The surface that the binder covered was mostly helical, with loops from the two ends of the target chain at its edge. It mixed leucine and valine with histidine, tyrosine and many charged side chains. It belonged to a hemerythrin-like domain-containing protein from Moraxella, and the partner was a 66-residue minibinder.

Target sequence: MKRHPTLQPLSRQHHLGLVIANKGKSATDDDKLIHHQALVEYLTVAIPTHFEIERTRLADVILTKLSDDKAVKLAKQMLDEHEYIESLLVNTDPSVDDVKELANALYDHIRFEERELFPIAETVLSDDELFAIYEASDENVK

Starting binder: SESEELLNEIYYLKISYEDDDFDIEQLIDFLEFVIEQEAKGGSPYLPAFKKIEDELKEILEKKKKQ

Predicted starting complex, target first:
């Protein structure tokens, strides 16, 4: 099943995140700071617009429609997972376990969006709503 | 190099992804985007990226015929 063209820019950012997250899941005492820095940079430089697009153009739209109980549940889960990831970013002196937690949170969140949320969003959002997501996406990933 | 490191990571994603068409199709899309960027830069790694893409497309085609 091919990703809807309007969501491909967000999915490209997800694949970059999967690379960083997958490496961080194997962090050790010797390299934990390298992995933490990569995760933080991804989540604070590369991704803030990504989360804002998902909140305002995907989740909020789904929640306003109230037309599909499963879509509403998944939109709320996405928002909860964004908050959880953001809460982990406040830690500036992470242990190895803290780095792995952030990496796993990011990995699982991306897999949730790609496997569960985006397929439903493609069916419940209108073409205009999907195009608005594409329009807002970073030009670097278009 | 950054390109060599990315090539290695895409290879690890290929072998670590679940065996279903959804993951393979998504990795192909990402790889096509990477190939486009590598081509713009004149990268010496472009043939290696294209080889991985061909392998993924072959896997996907075999699965669609089953």
């Amino acid at each position: 099943m091919k990703r809807h063209p309007t969501l491909q820019p967000l999915s490209r950012q997800h694949h970059l995140g999967l690379v960083i997250a997958n490496k961080g899941k194997s962090a050790t005492d010797d390299d934990k700071l390298i992995h933490h820095q990569a995760l933080v940079e991804y989540l604070t430089v590369a991704i803030p617009t990504h989360f804002e697009i998902e909140r305002t153009r995907l989740a909020d739209v789904i929640l306003t429609k109230l037309s599909d109980d499963k879509a509403v549940k998944l939109a709320k889960q996405m928002l909860d997972e964004h908050e959880y990831i953001e809460s982990l970013l406040v830690n500036t002196d992470p242990s190895v376990d803290d780095v792995k937690e952030l990496a796993n949170a990011l990995y699982d969140h991306i897999r949730f969006e790609e496997r569960e949320l985006f397929p439903i969003a493609e069916t419940v959002l209108s073409d205009d709503e999907l195009f608005a997501i594409y329009e807002a996406s970073d030009e670097n990933v278009k | 190099s950054e390109s060599e490191e990315l090539l290695n990571e895409i290879y690890y994603l290929k072998i670590s992804y679940e065996d279903d068409d959804f993951d393979i199709e998504q990795l192909i899309d990402f790889l096509e985007f990477v190939i486009e960027q590598e081509a713009k830069g004149g990268s010496p790694y472009l043939p290696a990226f294209k080889k991985i893409e061909d392998e993924l497309k072959e896997i996907l085609e075999k699965k669609k015929k089953q």

Every structure and outcome described here was computed from a prediction of the interface, and none was measured. Each round made one or two swaps in the parent, the best design up to that point, and was compared with it.

Round 1 combined Y12E in the binder's first helix with F30D in its second. The starting design had no reliable placement on the target, so neither aromatic residue had known partners. The variant ranked worse and was dropped. It could not be placed reliably either, which left no contacts to explain the decline.

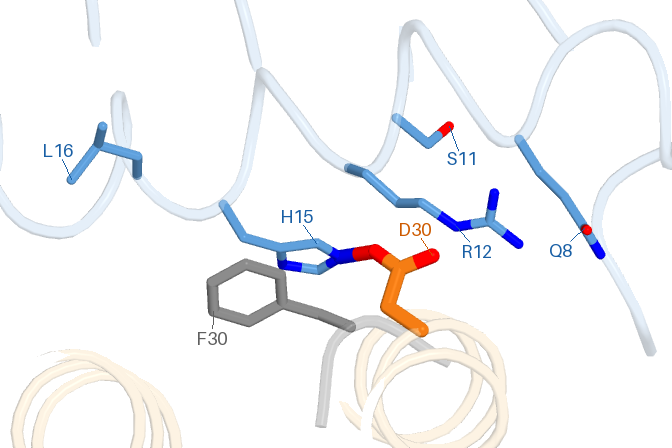
F30D near the target's R12, H15 and L16, with the old side chain in gray, the new one in orange and target residues in blue. Dashes in these pictures mark polar contacts in a single prediction; the text goes by what most predictions agree on, which may be fewer bonds.

In round 2, E18K reversed a charge in the first helix, where the glutamate's contacts were likewise unknown. The ranking hardly moved, and the parent stayed. The lysine found no lasting partner on the target.

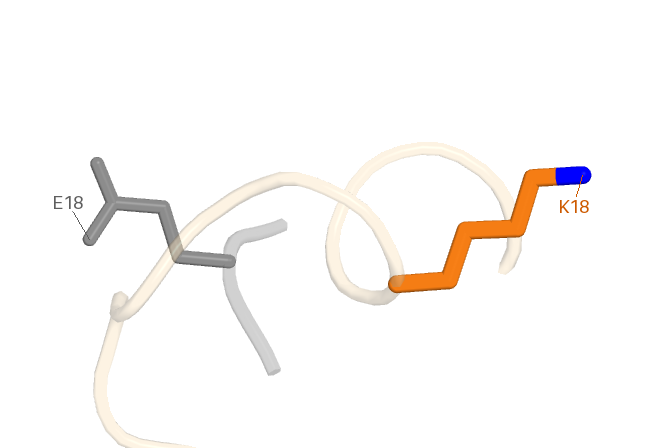
E18K, with the old binder laid onto the new pose and no target residue near enough to draw.

Round 3 paired Q26P with F30Y, both at second-helix positions with no established contacts. Computed binding was essentially unchanged. Proline tends to disturb a helix and tyrosine adds a hydroxyl to the ring, but with the complex still uncertain, neither effect could be judged.

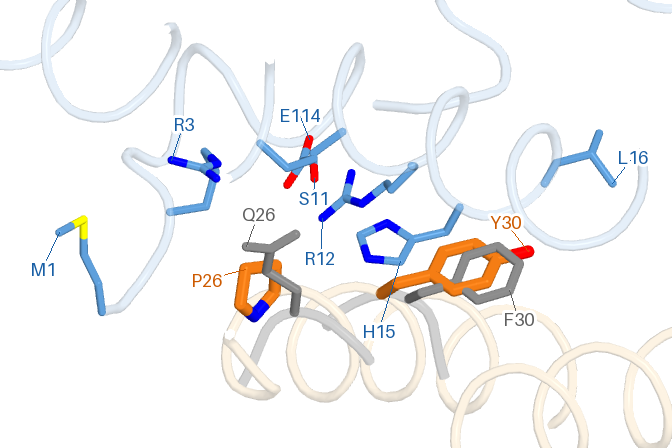
Q26P and F30Y, with target residues including M1, R3, R12 and H15.

E18K returned in round 4 alongside F30L, again in the unplaced starting design. This variant ranked level with the parent and was not kept. It too lacked a dependable pose, so the tie said little about leucine as a substitute for phenylalanine.

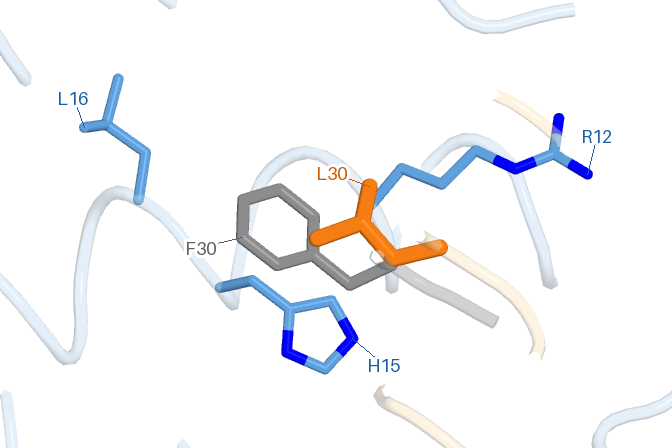
F30L beside the target's R12, H15 and L16.

Round 5 made D29Q and F33Y, one turn apart on the second helix, where neither original residue had a trustworthy contact. The result was a better predicted binder, and it became the parent. A defined interface now appeared. The binder's Q29 lay against the target's K2, R3 and Q8 and hydrogen-bonded to the backbone of R3. Its Y33 rested on the target's R12 and V141 and hydrogen-bonded to the backbone of N140.

Glutamine reaches farther than aspartate and can donate a hydrogen bond, while tyrosine adds a polar tip to an aromatic ring. Together they probably anchored the helix to both ends of the target chain, although their separate shares were not tested.

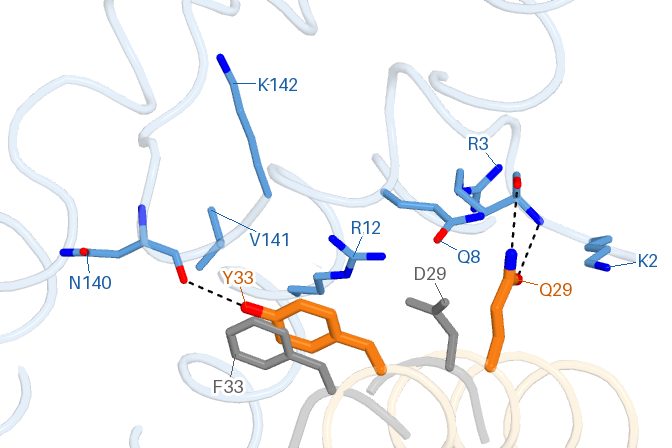
D29Q and F33Y among the target's K2, R3, Q8, R12, N140, V141 and K142.

Round 6 brought Y12E and S16M to the first helix. The tyrosine had leaned on the target's K23, and the serine had only grazed its N22. Computed binding rose sharply, and both swaps were carried forward. The binder's E12 formed a salt bridge with K23, while M16 settled against the target's L18 and N22. Nearby, the binder's Y17 gained contact and a hydrogen bond with the target's H15, and its E9 reached the target's L16, though its L13 lost touch with L18. A complementary charge and a longer, flexible hydrophobic side chain plausibly seated this helix more closely.

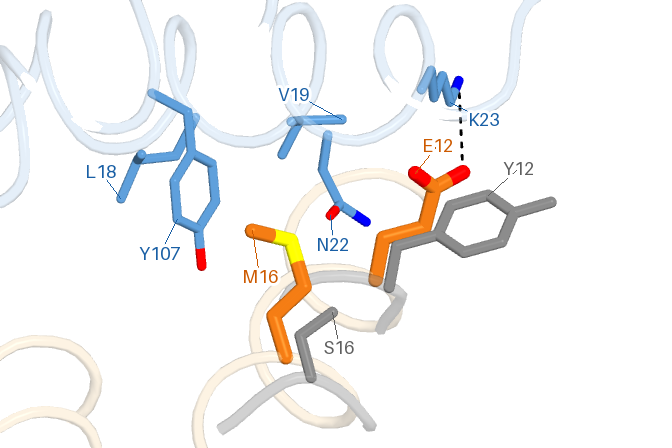
Y12E and S16M facing the target's L18, V19, N22, K23 and Y107.

In round 7, M16A shortened the methionine that lay on the target's L18 and N22. The design ranked far worse, so methionine stayed. Alanine merely brushed N22. The binder's L13 returned to the target's L18, but its E9 and Y33 lost their contacts with the target's L16 and K142, respectively. This single swap showed that M16 mattered in its own right, probably by covering hydrophobic surface beyond the reach of alanine or serine.

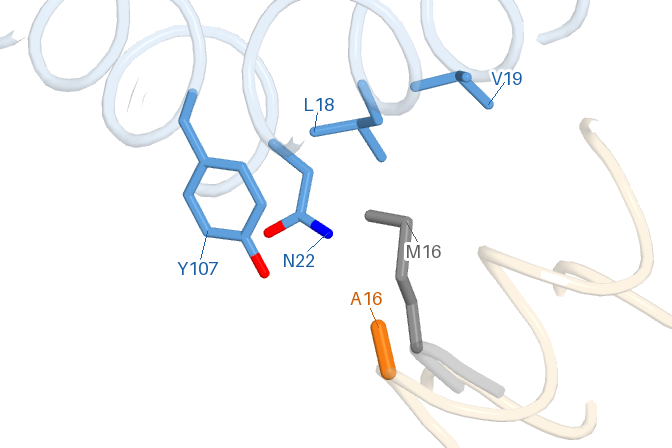
M16A opposite the target's L18, V19, N22 and Y107.

Round 8 replaced two aromatic residues through Y17A and F22E. The binder's Y17 had hydrogen-bonded to the target's H15 and lain against H15 and L18, while F22, in the second helix, had rested on the target's E114 and R115. A much poorer predicted binder resulted, and it was discarded. Alanine kept no consistent contact, and glutamate only skimmed the target's M1. Among other changes, the salt bridge from the binder's D20 to R115 disappeared. Removing both rings likely stripped too much packing from the interface, but the loss could not be assigned to either alone.

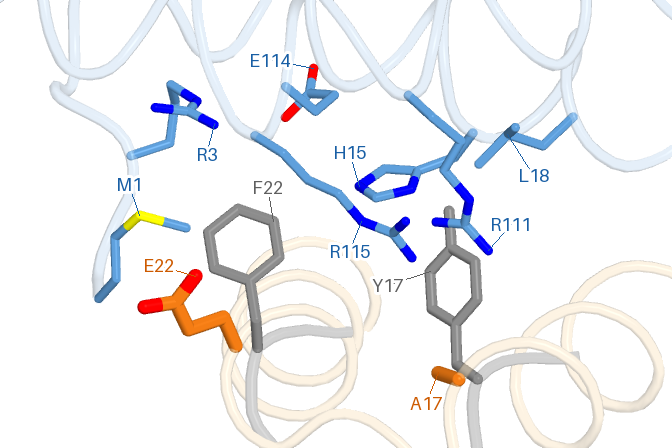
Y17A and F22E, with target residues including H15, L18, E114 and R115.

Round 9 tried M16Y with Y17T, altering the binder's contacts with the target's L18 and N22 at the first position and with H15 and L18 at the second. Computed binding fell steeply, and the parent was retained. The variant no longer had a credible pose. A rigid ring may have fitted poorly where methionine could bend, or threonine, short and less favorable in helices, may have failed to replace tyrosine.

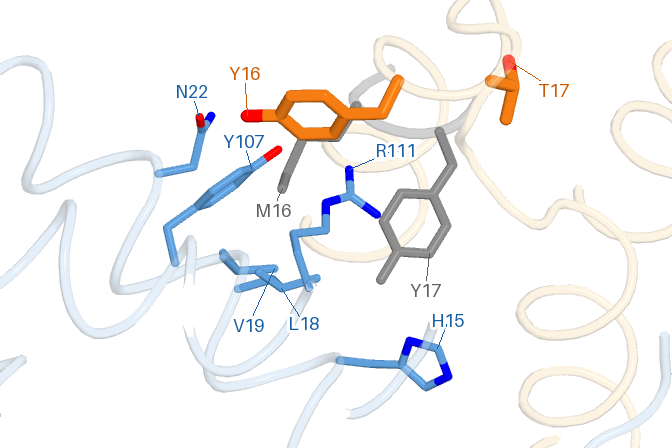
M16Y and Y17T laid onto the earlier design's pose, near target residues including H15, L18 and N22.

The swap in round 10 was E9N, at a first-helix glutamate that lay against the target's L16. This design ranked better and took over as the parent. Asparagine touched the target's L16 and V19 only lightly, so added packing did not account for the gain. One possible reason was that a short, neutral side chain cost less than a charged one beside these hydrophobic residues.

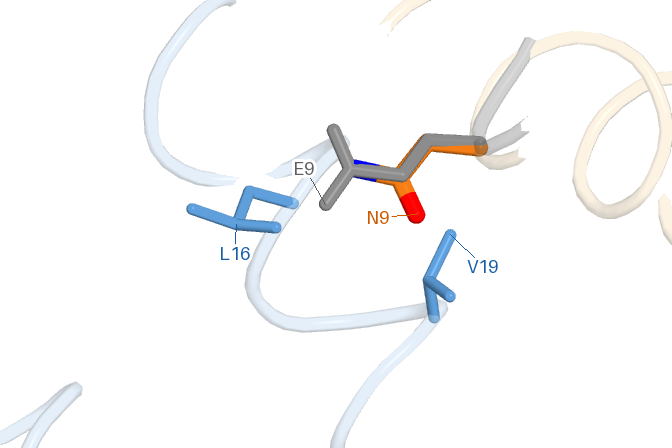
E9N next to the target's L16 and V19.

Round 11 tested F30D alone, now that the phenylalanine had a defined seat on the target's R12 and H15. The variant ranked far below the parent and was set aside. Yet aspartate still touched both residues, adding a salt bridge to R12 and a hydrogen bond to H15. Elsewhere, the binder's M16 shifted from the target's V19 toward Y107, and its F22 lost contact with R115. The new polar bonds apparently could not repay the loss of a broad ring against the flat groups of arginine and histidine, or the cost of drawing a carboxylate out of water.

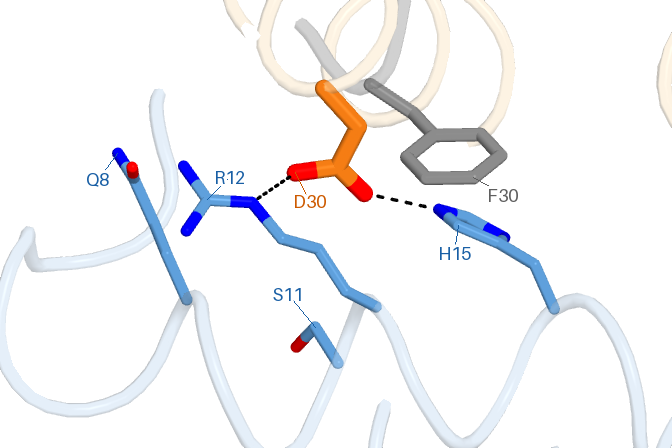
F30D with the target's Q8, S11, R12 and H15.

In round 12, I24V trimmed a second-helix residue that had no regular contact with the target. It made no real difference to the ranking, and isoleucine was kept. Valine also stayed clear of the target, which probably explained the tolerance, although the binder's E12 lost its packing against the target's K23.

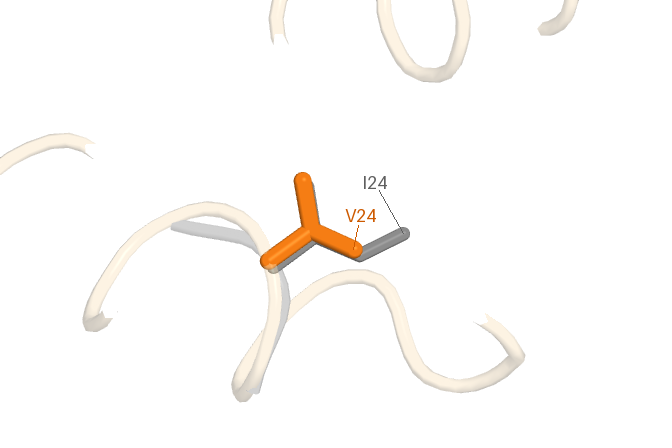
I24V, with no target residue close enough to be shown.

Round 13 joined Q26T to F30D. The glutamine had hydrogen-bonded to the backbone of the target's M1, and the phenylalanine had covered its R12 and H15. Computed binding dropped a long way, leaving the parent in place. Threonine touched the target's R3 but gave up the backbone bond, while aspartate again bonded to R12 and H15. The binder's Y17 also lost its packing on the target's H15 and L18. Since F30D alone had caused a large decline, the effect of Q26T remained unclear.

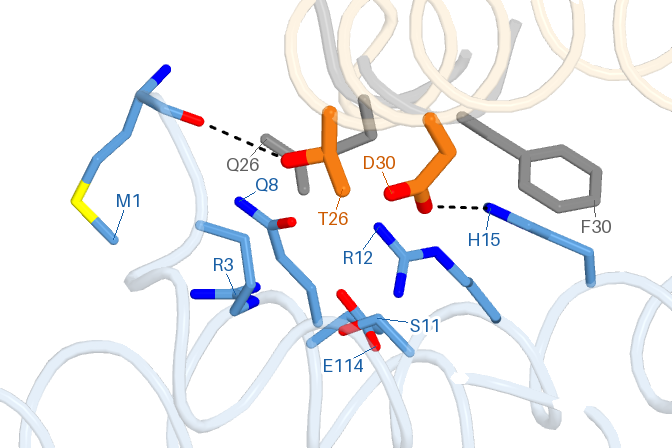
Q26T and F30D, with target residues including M1, R3, R12 and H15.

Round 14 coupled I15E, at a first-helix position with no persistent target contact, with F30D, at the ring resting on the target's R12 and H15. This was a far poorer predicted binder and was not adopted. The glutamate found no partner, and aspartate hydrogen-bonded to H15 without a salt bridge to R12. The binder's Y17 and Y33 lost their packing on the target's H15 and V141, respectively. Loss of the phenylalanine was again the likeliest cause.

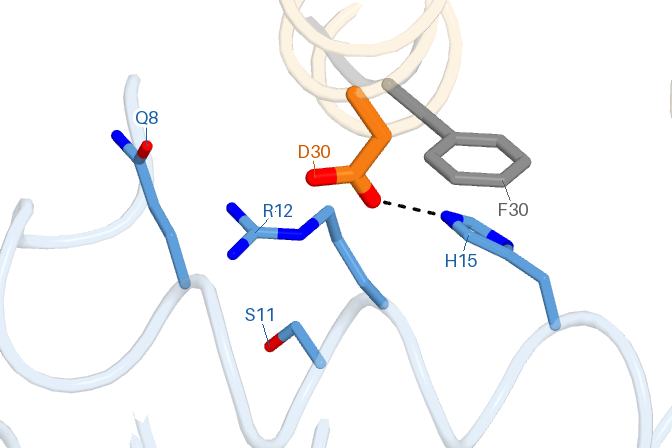
F30D near the target's Q8, S11, R12 and H15.

Round 15 made the single swap F22V, at the binder's ring against the target's E114 and R115. The design ranked worse, and the parent stood. Valine made only glancing contact with the target's L18 and R111. It was presumably too short to lie along the glutamate and arginine side chains as phenylalanine had.

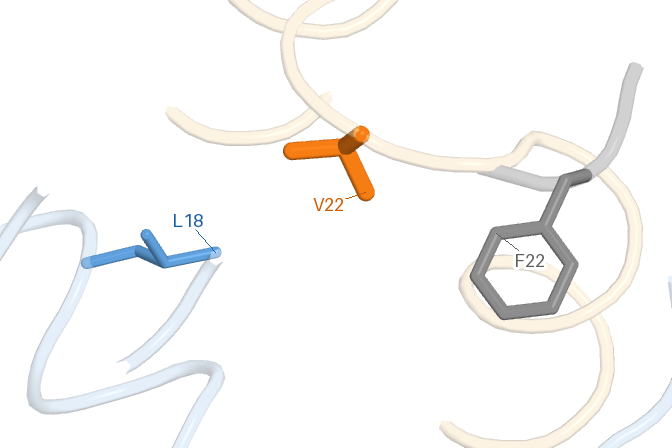
F22V near the target's L18, with the old binder laid onto the new pose.

In round 16, F22V was combined with D19N, in the loop between the two helices. The phenylalanine had contacted the target's E114 and R115, whereas the aspartate had no steady partner. Computed binding stayed about level, and neither swap was kept. Asparagine remained unengaged, and valine just grazed the target's H15 and L18. The binder's Y17 lost its hold on those two residues, but its D21 gained contact and a hydrogen bond with the target's Y107, and bonded to R111 through a backbone hydrogen bond. D19N thus seemed to offset F22V indirectly, perhaps by letting the loop settle differently.

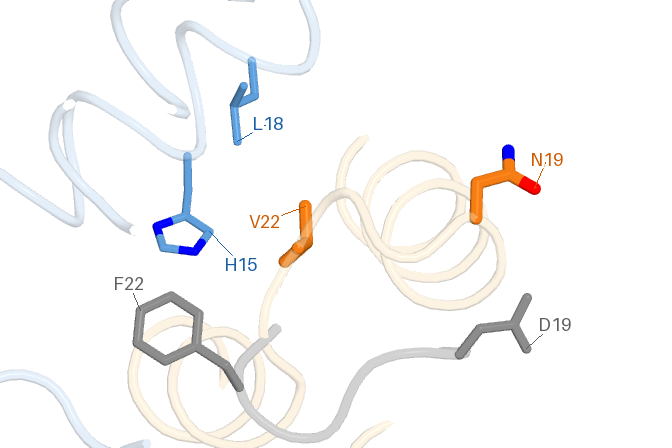
D19N and F22V with the target's H15 and L18, the old binder laid onto the new pose.

The best design overall came from round 10 and carried E9N, Y12E, S16M, D29Q and F33Y. It ranked far better than the start and had a confidently predicted interface.

Final binder: SESEELLNNIYELKIMYEDDDFDIEQLIQFLEYVIEQEAKGGSPYLPAFKKIEDELKEILEKKKKQ

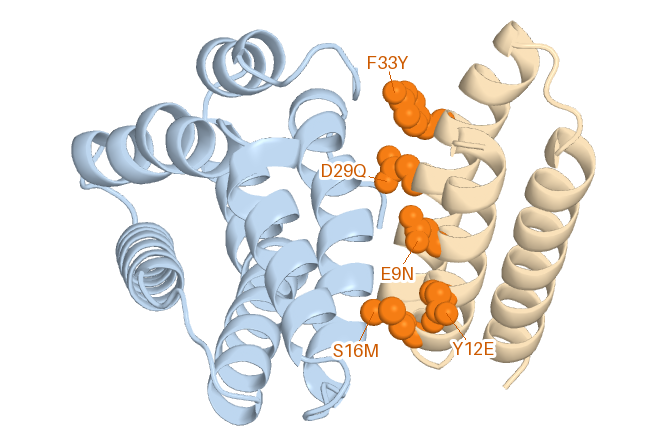
The final complex, with the target in pale blue, the binder in pale orange and the side chains that differ from the start as orange spheres.

The predictions favored a binder with hydrophobic and aromatic side chains at the center of this site and polar partners around them. The clearest preferences, by binder position, were a flexible methionine at 16 against the target's L18, V19 and N22, and phenylalanine at 30 against its R12 and H15. Phenylalanine at 22 suited the target's E114 and R115, though a loop change could compensate for its loss. Tyrosine at 17 and leucine at 13 completed the cover over the target's H15, but neither was tested alone.

Around that center, the favored design used glutamine at 29 and tyrosine at 33, introduced together, to bond to the backbone of the target's R3 and N140, while its E25 and Q26 bonded to the backbone of M1. Its acidic residues faced positive charge, with E12 beside the target's K23, D20 paired with R115, and D23 paired with both R111 and R115. At position 9, neutral asparagine was preferred to glutamate beside the target's L16. The predictions argued against shrinking M16, removing Y17 together with a neighboring contact, and trading the ring at 30 for aspartate, even when that trade produced a salt bridge.